Researcher: A methionine on a strand of TolA, from Xanthomonadaceae, offers a hydrophobic foothold to a nanobody design. Numbering runs sequentially along each chain, with no antibody scheme.

Target: MTAAAATAQPTAGQGGTNTDLSAKYAAAIQQKVLAQWVRPPSVPPGQKCSINIRQLPGGTVMEAKVAPGCPYDEAGQRSIEAAVLSAQPLPYRGFESVFQRNLTFVFTPQD

Starting nanobody: QVQLVESGGGSVQAGGSLRLSCAASGVTISSLVVGWFRQAPGKQREFVAAIPPSGRTTYYADSVKGRFTITRDNAKNTMYLQMDSLKPEDTAVYYCNAWDYYSNDPDGDYWGQGTQVTVSS

In silico complex, binder last:
Amino acid sequence: MTAAAATAQPTAGQGGTNTDLSAKYAAAIQQKVLAQWVRPPSVPPGQKCSINIRQLPGGTVMEAKVAPGCPYDEAGQRSIEAAVLSAQPLPYRGFESVFQRNLTFVFTPQD
Amino acid sequence: QVQLVESGGGSVQAGGSLRLSCAASGVTISSLVVGWFRQAPGKQREFVAAIPPSGRTTYYADSVKGRFTITRDNAKNTMYLQMDSLKPEDTAVYYCNAWDYYSNDPDGDYWGQGTQVTVSS
């Protein structure tokens, strides 16, 4: 019912070799994380929040922490942290060449 | 230049134990995440264990939890993998790895050349 009308985008490696694969990697992570996100009613549309993710090769998450300046309340911040943790292991197989140990996801609720 | 050198590999019967060591030179591991990976013949390299600089939490692949223990000795600039209750499925080349917790800099991601572990039934 409250399917996420939001995007989340990791900061993958810059354009260069594997640019298309980097976009597929970001999209795969986004899909998996958004599938786990239960958006609280308190999270307003159009407000961005970044989350910093530290992971191991293989997609295990060591840390998921909301970046400073996130406008969400406590429930909103906990919900995005929980979504990342519930999405582990994050996509890894087939993405080894574009894998990033440290990612930034930007949640942008739409609607 | 930076080197990670594994030692302690060898052959052992199933149920046995081995202790791997990884000695670092040219870099100080106290601020790095250090870990172990392995690659069996015909398979992709897989994560085994990691210990961050804080040492607060150790991480293990599900296949080795309860049997393997990763430790670090920052004074000796060395990390270890104690492998108990070894199974034939643990047969692989084991690589140590070290990287900066806060950086994606590829020049700061260090690998050893590997040590063979063979577990016979």

How do they meet?

Modeller: All structures and outcomes here are computed predictions, untested by experiment. The binder's Y59, in CDR2, and Y101, in CDR3, lie against that methionine, target M62. Framework residues F47 and F37 cover target L56 and P57, while CDR3 hydrogen-bonds to target R54, E63 and the stretch from Q100 to N102.

Researcher: What is the predicted effect of Y101L+Y102V+S103E+N104G on binding?

Modeller: Negative. These CDR3 replacements remove the rings resting on target R54 and the amide bonding to target Q100, R101 and N102. The mutant has no reliable placement, and no single replacement can be blamed.

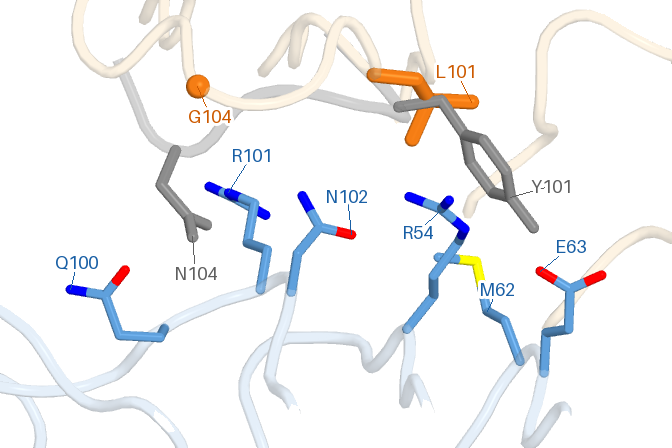
Y101L and N104G laid onto the earlier pose, with old side chains gray, new ones orange and target residues, including R54, M62 and N102, blue. Each close-up shows one of several predicted models, with close polar atoms joined by dashes; the description keeps to bonds found in a majority of the models.

Researcher: Is the Y59I+D109N mutant a better binder than the start?

Modeller: No, it is predicted to be poorer. Isoleucine cannot make Y59's hydrogen bond to the target's M62 backbone, and neutral asparagine cannot keep the salt bridge from CDR3's D109 to target R101. Either loss might matter, but the new contacts are uncertain.

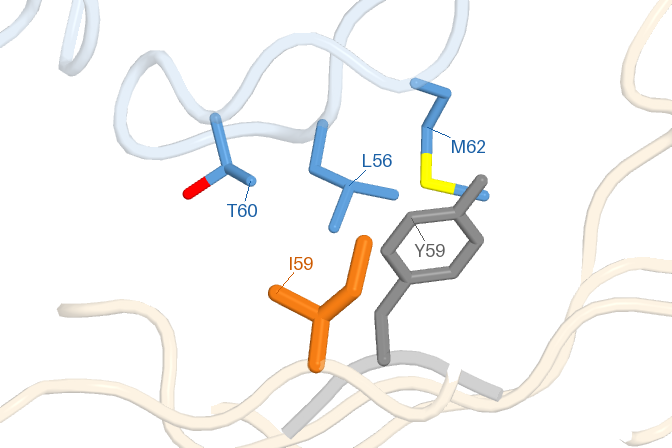
Y59I beside target L56, T60 and M62.

Researcher: Consider A50S+Y101T. Does it raise, lower or preserve binding?

Modeller: It lowers predicted binding. A50, in CDR2, only grazes target L56, whereas Y101 lies against target R54 and M62 and bonds to E63. Losing the ring seems the likelier cause, though no dependable pose supports that.

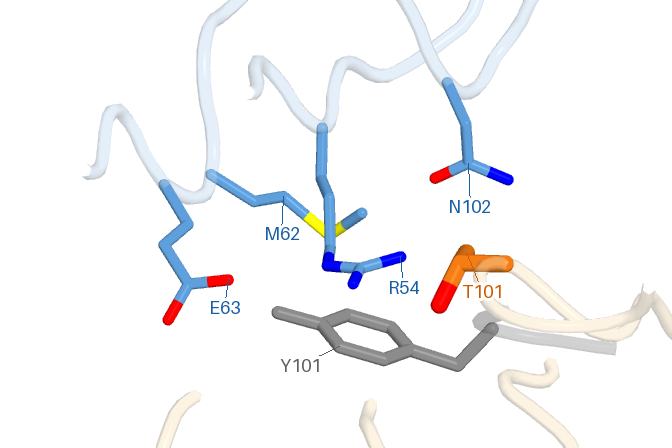
Y101T laid onto the earlier pose, near target R54, M62, E63 and N102.

Researcher: Describe the change in predicted affinity from P52T+R56G.

Modeller: It falls. Neither CDR2 residue has a lasting contact with the target beforehand, and the mutant cannot be placed with confidence, so the contacts don't explain this.

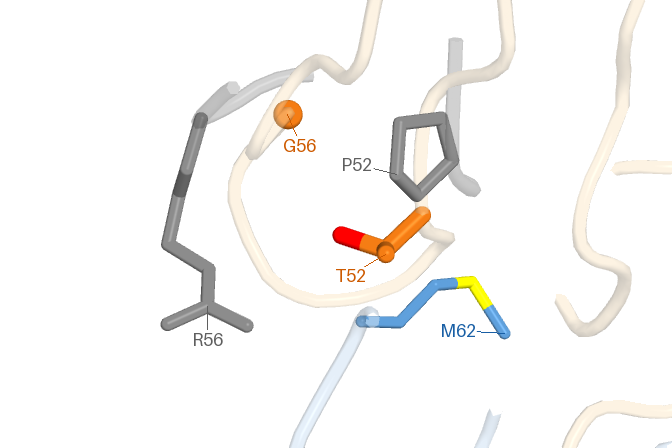
P52T and R56G with target M62.

Researcher: Does N97D+D100E+Y102F+N104F make this a weaker binder?

Modeller: Yes, weaker in the prediction. Within CDR3, N97 and D100 only brush the target, and Y102 rests on target R54. Phenylalanine keeps a ring at 102 but cannot reproduce N104's side-chain hydrogen bonds. That is a plausible cause, although the replacements come together and the pose is unresolved.

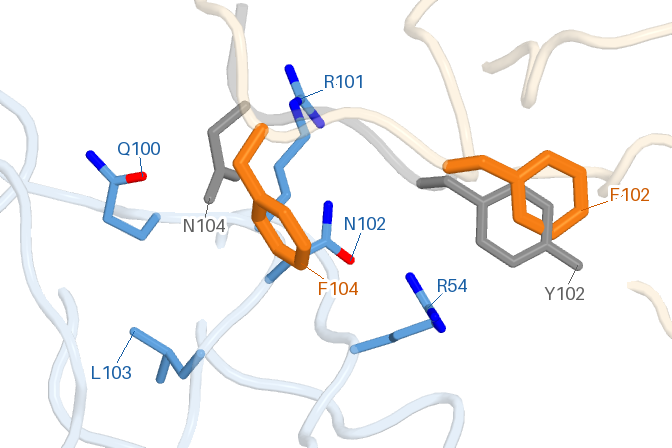
N104F and Y102F laid onto the earlier pose, near target R54, Q100, R101 and N102.

Researcher: What does S31T+Y59I+W99G+D109N do to predicted binding?

Modeller: Positive, so this becomes the best design so far. T31, in CDR1, makes no steady contact, like the serine before it. I59 keeps Y59's packing on target M62, G99 gives up the tryptophan's packing on target L56 and R101, and N109 holds R101 by a hydrogen bond instead of a salt bridge.

The pose shifts: binder V33 now meets target M62, F47 meets target T60, and Q44 lies against target R93, while binder Y101 loses M62 and E63. Since Y59I+D109N alone fares worse, S31T or W99G changes the balance. Perhaps removing the bulky tryptophan lets the nanobody settle differently.

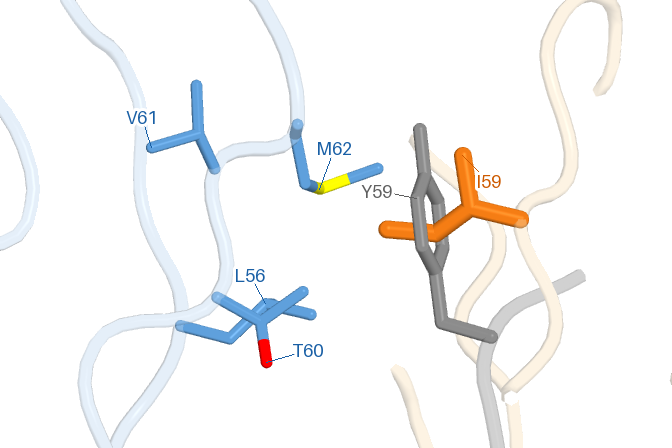
Y59I with target L56, T60, V61 and M62.

Researcher: Is the G108P mutant a better binder than this new design?

Modeller: No, it is predicted to be far poorer. G108, in CDR3, only skims target R101, so lost contact explains little. Proline restricts the backbone and may distort the loop, which would fit the lack of a clear pose.

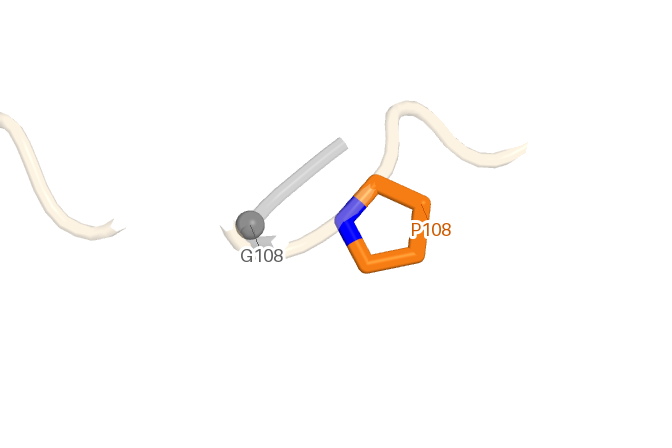
G108P, with no target residue close enough to draw.

Researcher: Take D100E+Y102A+S103D+G108S. Is binding raised, lowered or preserved?

Modeller: Predicted binding is sharply lowered. S103's backbone bonds to target N102, while the other replaced residues touch the target only lightly. Added charge or an altered CDR3 shape could disturb that pairing, but there is no trustworthy pose to show it.

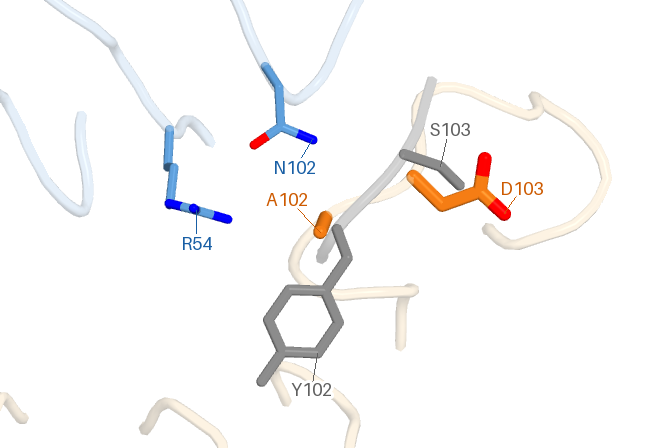
Y102A and S103D near target R54 and N102.

Researcher: How does predicted affinity change with Y101S?

Modeller: It falls steeply. Y101 bonds through its backbone to target R54 and N102 and lies against R54. Serine has the same backbone groups yet gives no settled pose, suggesting that the ring helps hold this stretch in place. Aromatic faces suit arginine's flat, charged end.

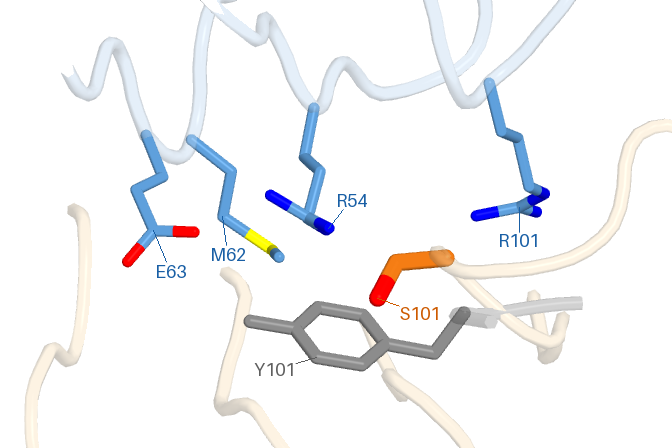
Y101S with target R54, M62, E63 and R101.

Researcher: Does I59L weaken binding?

Modeller: Yes, it is predicted to be much weaker. I59 sits against target M62, and with leucine the complex becomes uncertain. Both are hydrophobic and equal in size but branch at different carbons, so shape probably matters here.

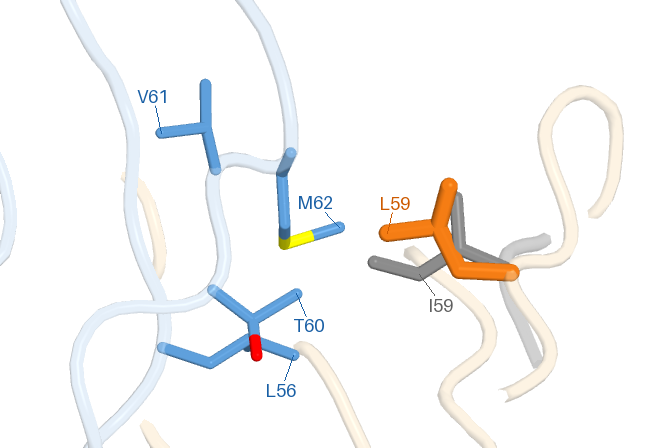
I59L beside target L56, T60, V61 and M62.

Researcher: What is the predicted effect of G99S+S103D on binding, briefly?

Modeller: Strongly negative. G99 scarcely reaches target R101, and S103 pairs its backbone with target N102. Serine might crowd the shifted interface, or aspartate might upset that pairing. With no reliable pose, the cause stays open.

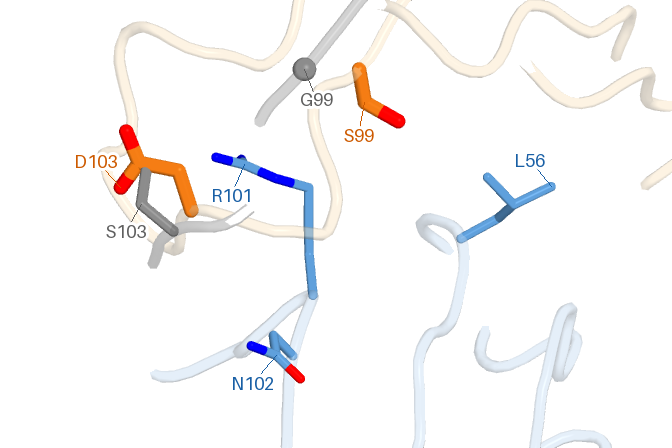
G99S and S103D near target L56, R101 and N102.

Researcher: Is the P52T+T57K mutant better than the best design so far?

Modeller: Yes, it is the better predicted binder, and both replacements carry forward. In CDR2, P52 by now rests on target M62, and threonine does likewise. T57 only grazes M62, whereas K57 hydrogen-bonds to its backbone. That bond may explain the gain, though neither replacement is tried alone.

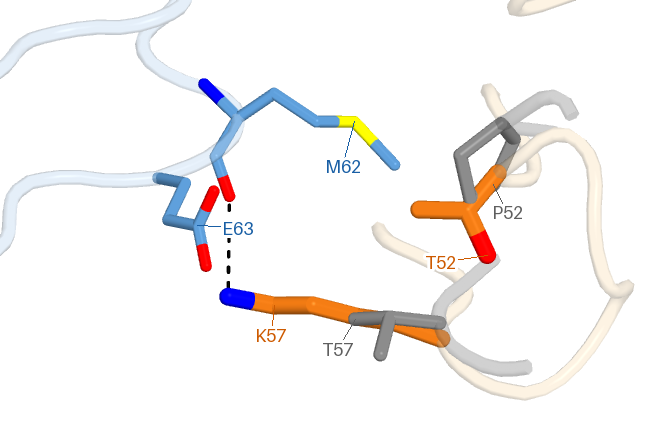
P52T and T57K with target M62 and E63.

Researcher: Consider N104D. Does binding rise, drop or hold?

Modeller: It is predicted to drop. N104 hydrogen-bonds to target Q100 and N102 and to the backbone of R101 and N102. Aspartate makes only glancing contact with these and with target T11 to Q14. It has nearly the same shape but is charged and lacks the amide's donor group, so this spot appears to prefer a neutral hydrogen-bond donor.

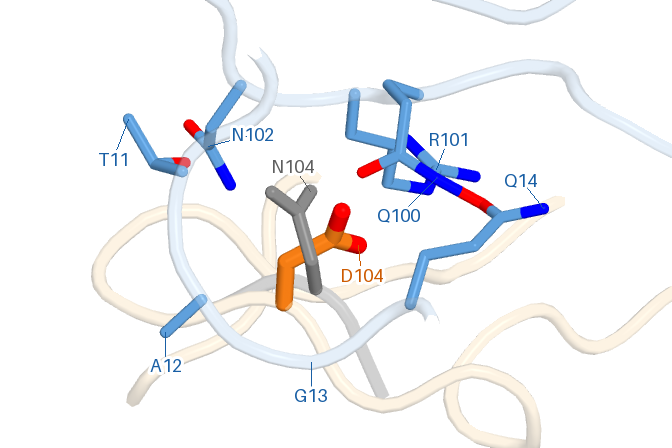
N104D among target T11 to Q14 and Q100 to N102.

Researcher: Describe what K57R+S103H does to predicted affinity.

Modeller: It holds about steady, so K57 and S103 stay. Arginine keeps the bond to the target's M62 backbone, and histidine keeps the bond to target N102. The latter uses the binder's backbone, which may be why this side-chain change is tolerated.

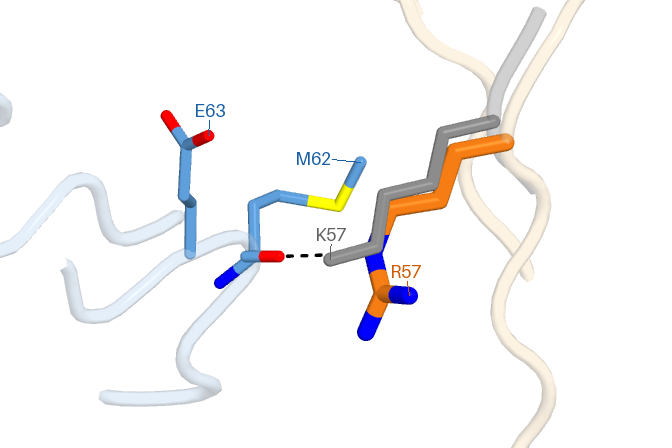
K57R beside target M62 and E63.

Researcher: Does K57M+N104Y make the binder weaker?

Modeller: Yes, far weaker as modelled. K57 bonds to the target's M62 backbone, and methionine has no side-chain donor to offer there. Tyrosine puts a bulky ring where N104's small amide bonds to target Q100 through N102. Either could be why no convincing pose emerges.

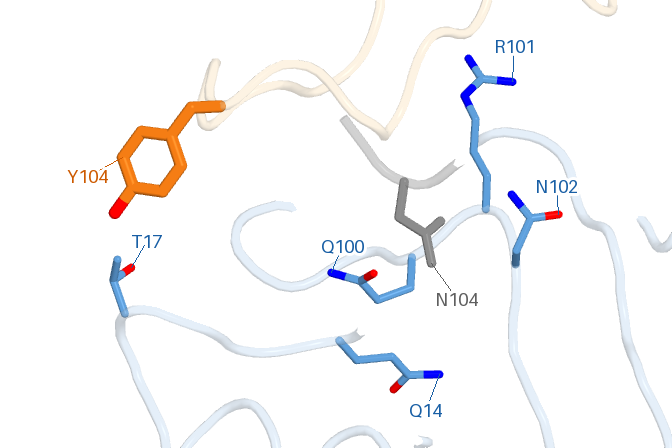
N104Y laid onto the earlier pose, near target Q14, T17 and Q100 to N102.

Researcher: What is the effect of G108Y on predicted binding?

Modeller: Positive, and it is kept. Tyrosine, like glycine, only brushes target R101, so the contacts don't account for the gain. It does suggest that proline's problem here is backbone geometry rather than size.

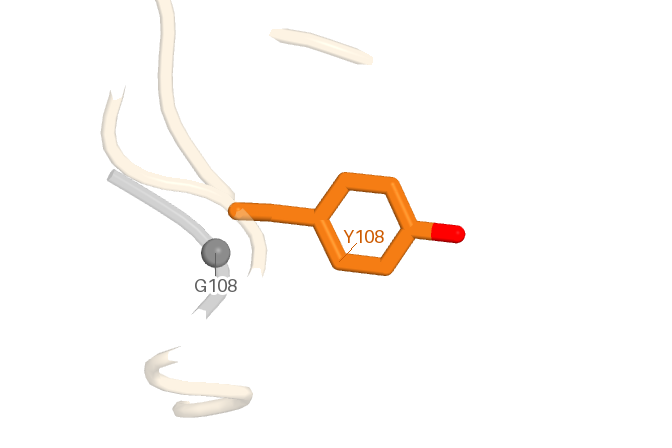
G108Y, with no target residue near enough to show.

Researcher: Is the G99Q+S103G mutant a better binder than that?

Modeller: No, it is expected to be much poorer. Glutamine adds bulk where G99 just reaches target R101, and glycine at 103 may loosen the backbone that pairs with target N102. Both are inferences, as the mutant's placement is unclear.

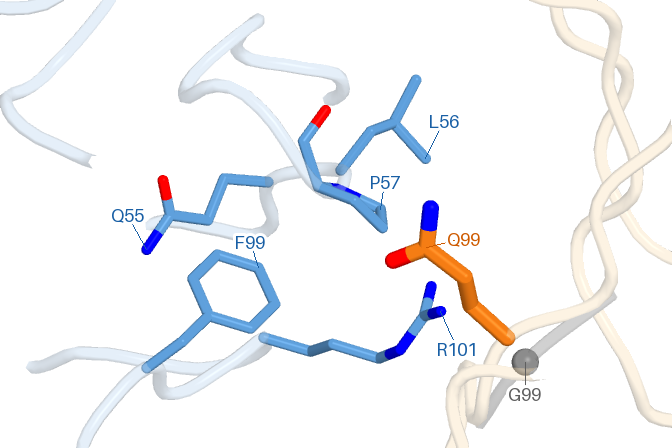
G99Q laid onto the earlier pose, near target L56, P57 and R101.

Researcher: Which design is best overall?

Modeller: The one carrying S31T+P52T+T57K+Y59I+W99G+G108Y+D109N. It is predicted to bind far better than the start, with a confidently modelled interface.

Final sequence: QVQLVESGGGSVQAGGSLRLSCAASGVTISTLVVGWFRQAPGKQREFVAAITPSGRKTIYADSVKGRFTITRDNAKNTMYLQMDSLKPEDTAVYYCNAGDYYSNDPDYNYWGQGTQVTVSS

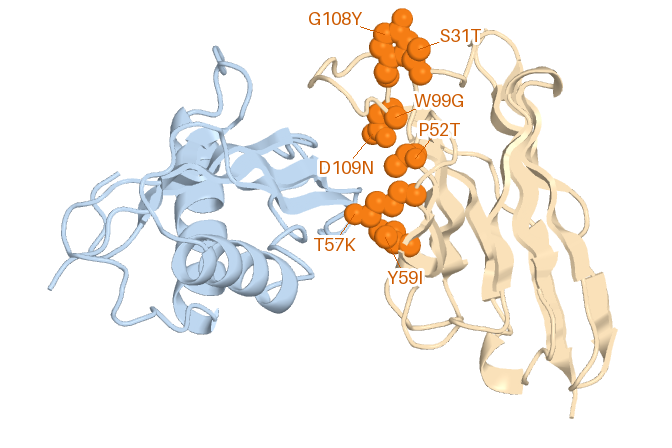
The whole final complex, with the target pale blue, the binder pale orange and side chains that differ from the start as orange spheres.

Researcher: What does this target want from a binder?

Modeller: The predictions favor close hydrophobic cover of target L56, P57 and M62. Binder V33, A50 and I59 surround the methionine, F47 covers L56, and F37 and W111 meet P57. Isoleucine is preferred to leucine at 59, and a long donor at 57, lysine or arginine, reaches the M62 backbone.

In CDR3 they favor tyrosine at 101, against target R54 and, in the final design, M62 again. The backbone at 101 and 103 bonds to target N102, asparagine at 104 engages target Q100 through N102, and binder N97 and N109 bond to target R101. Tyrosine is favored at 108 for unclear reasons, and glycine at 99 belongs to the best combination, though its contribution is never isolated.

They argue against removing the ring at 101, replacing the amide at 104 or putting proline at 108. Acidic residues at 103 also appear only in poorer mutants, but always alongside other replacements.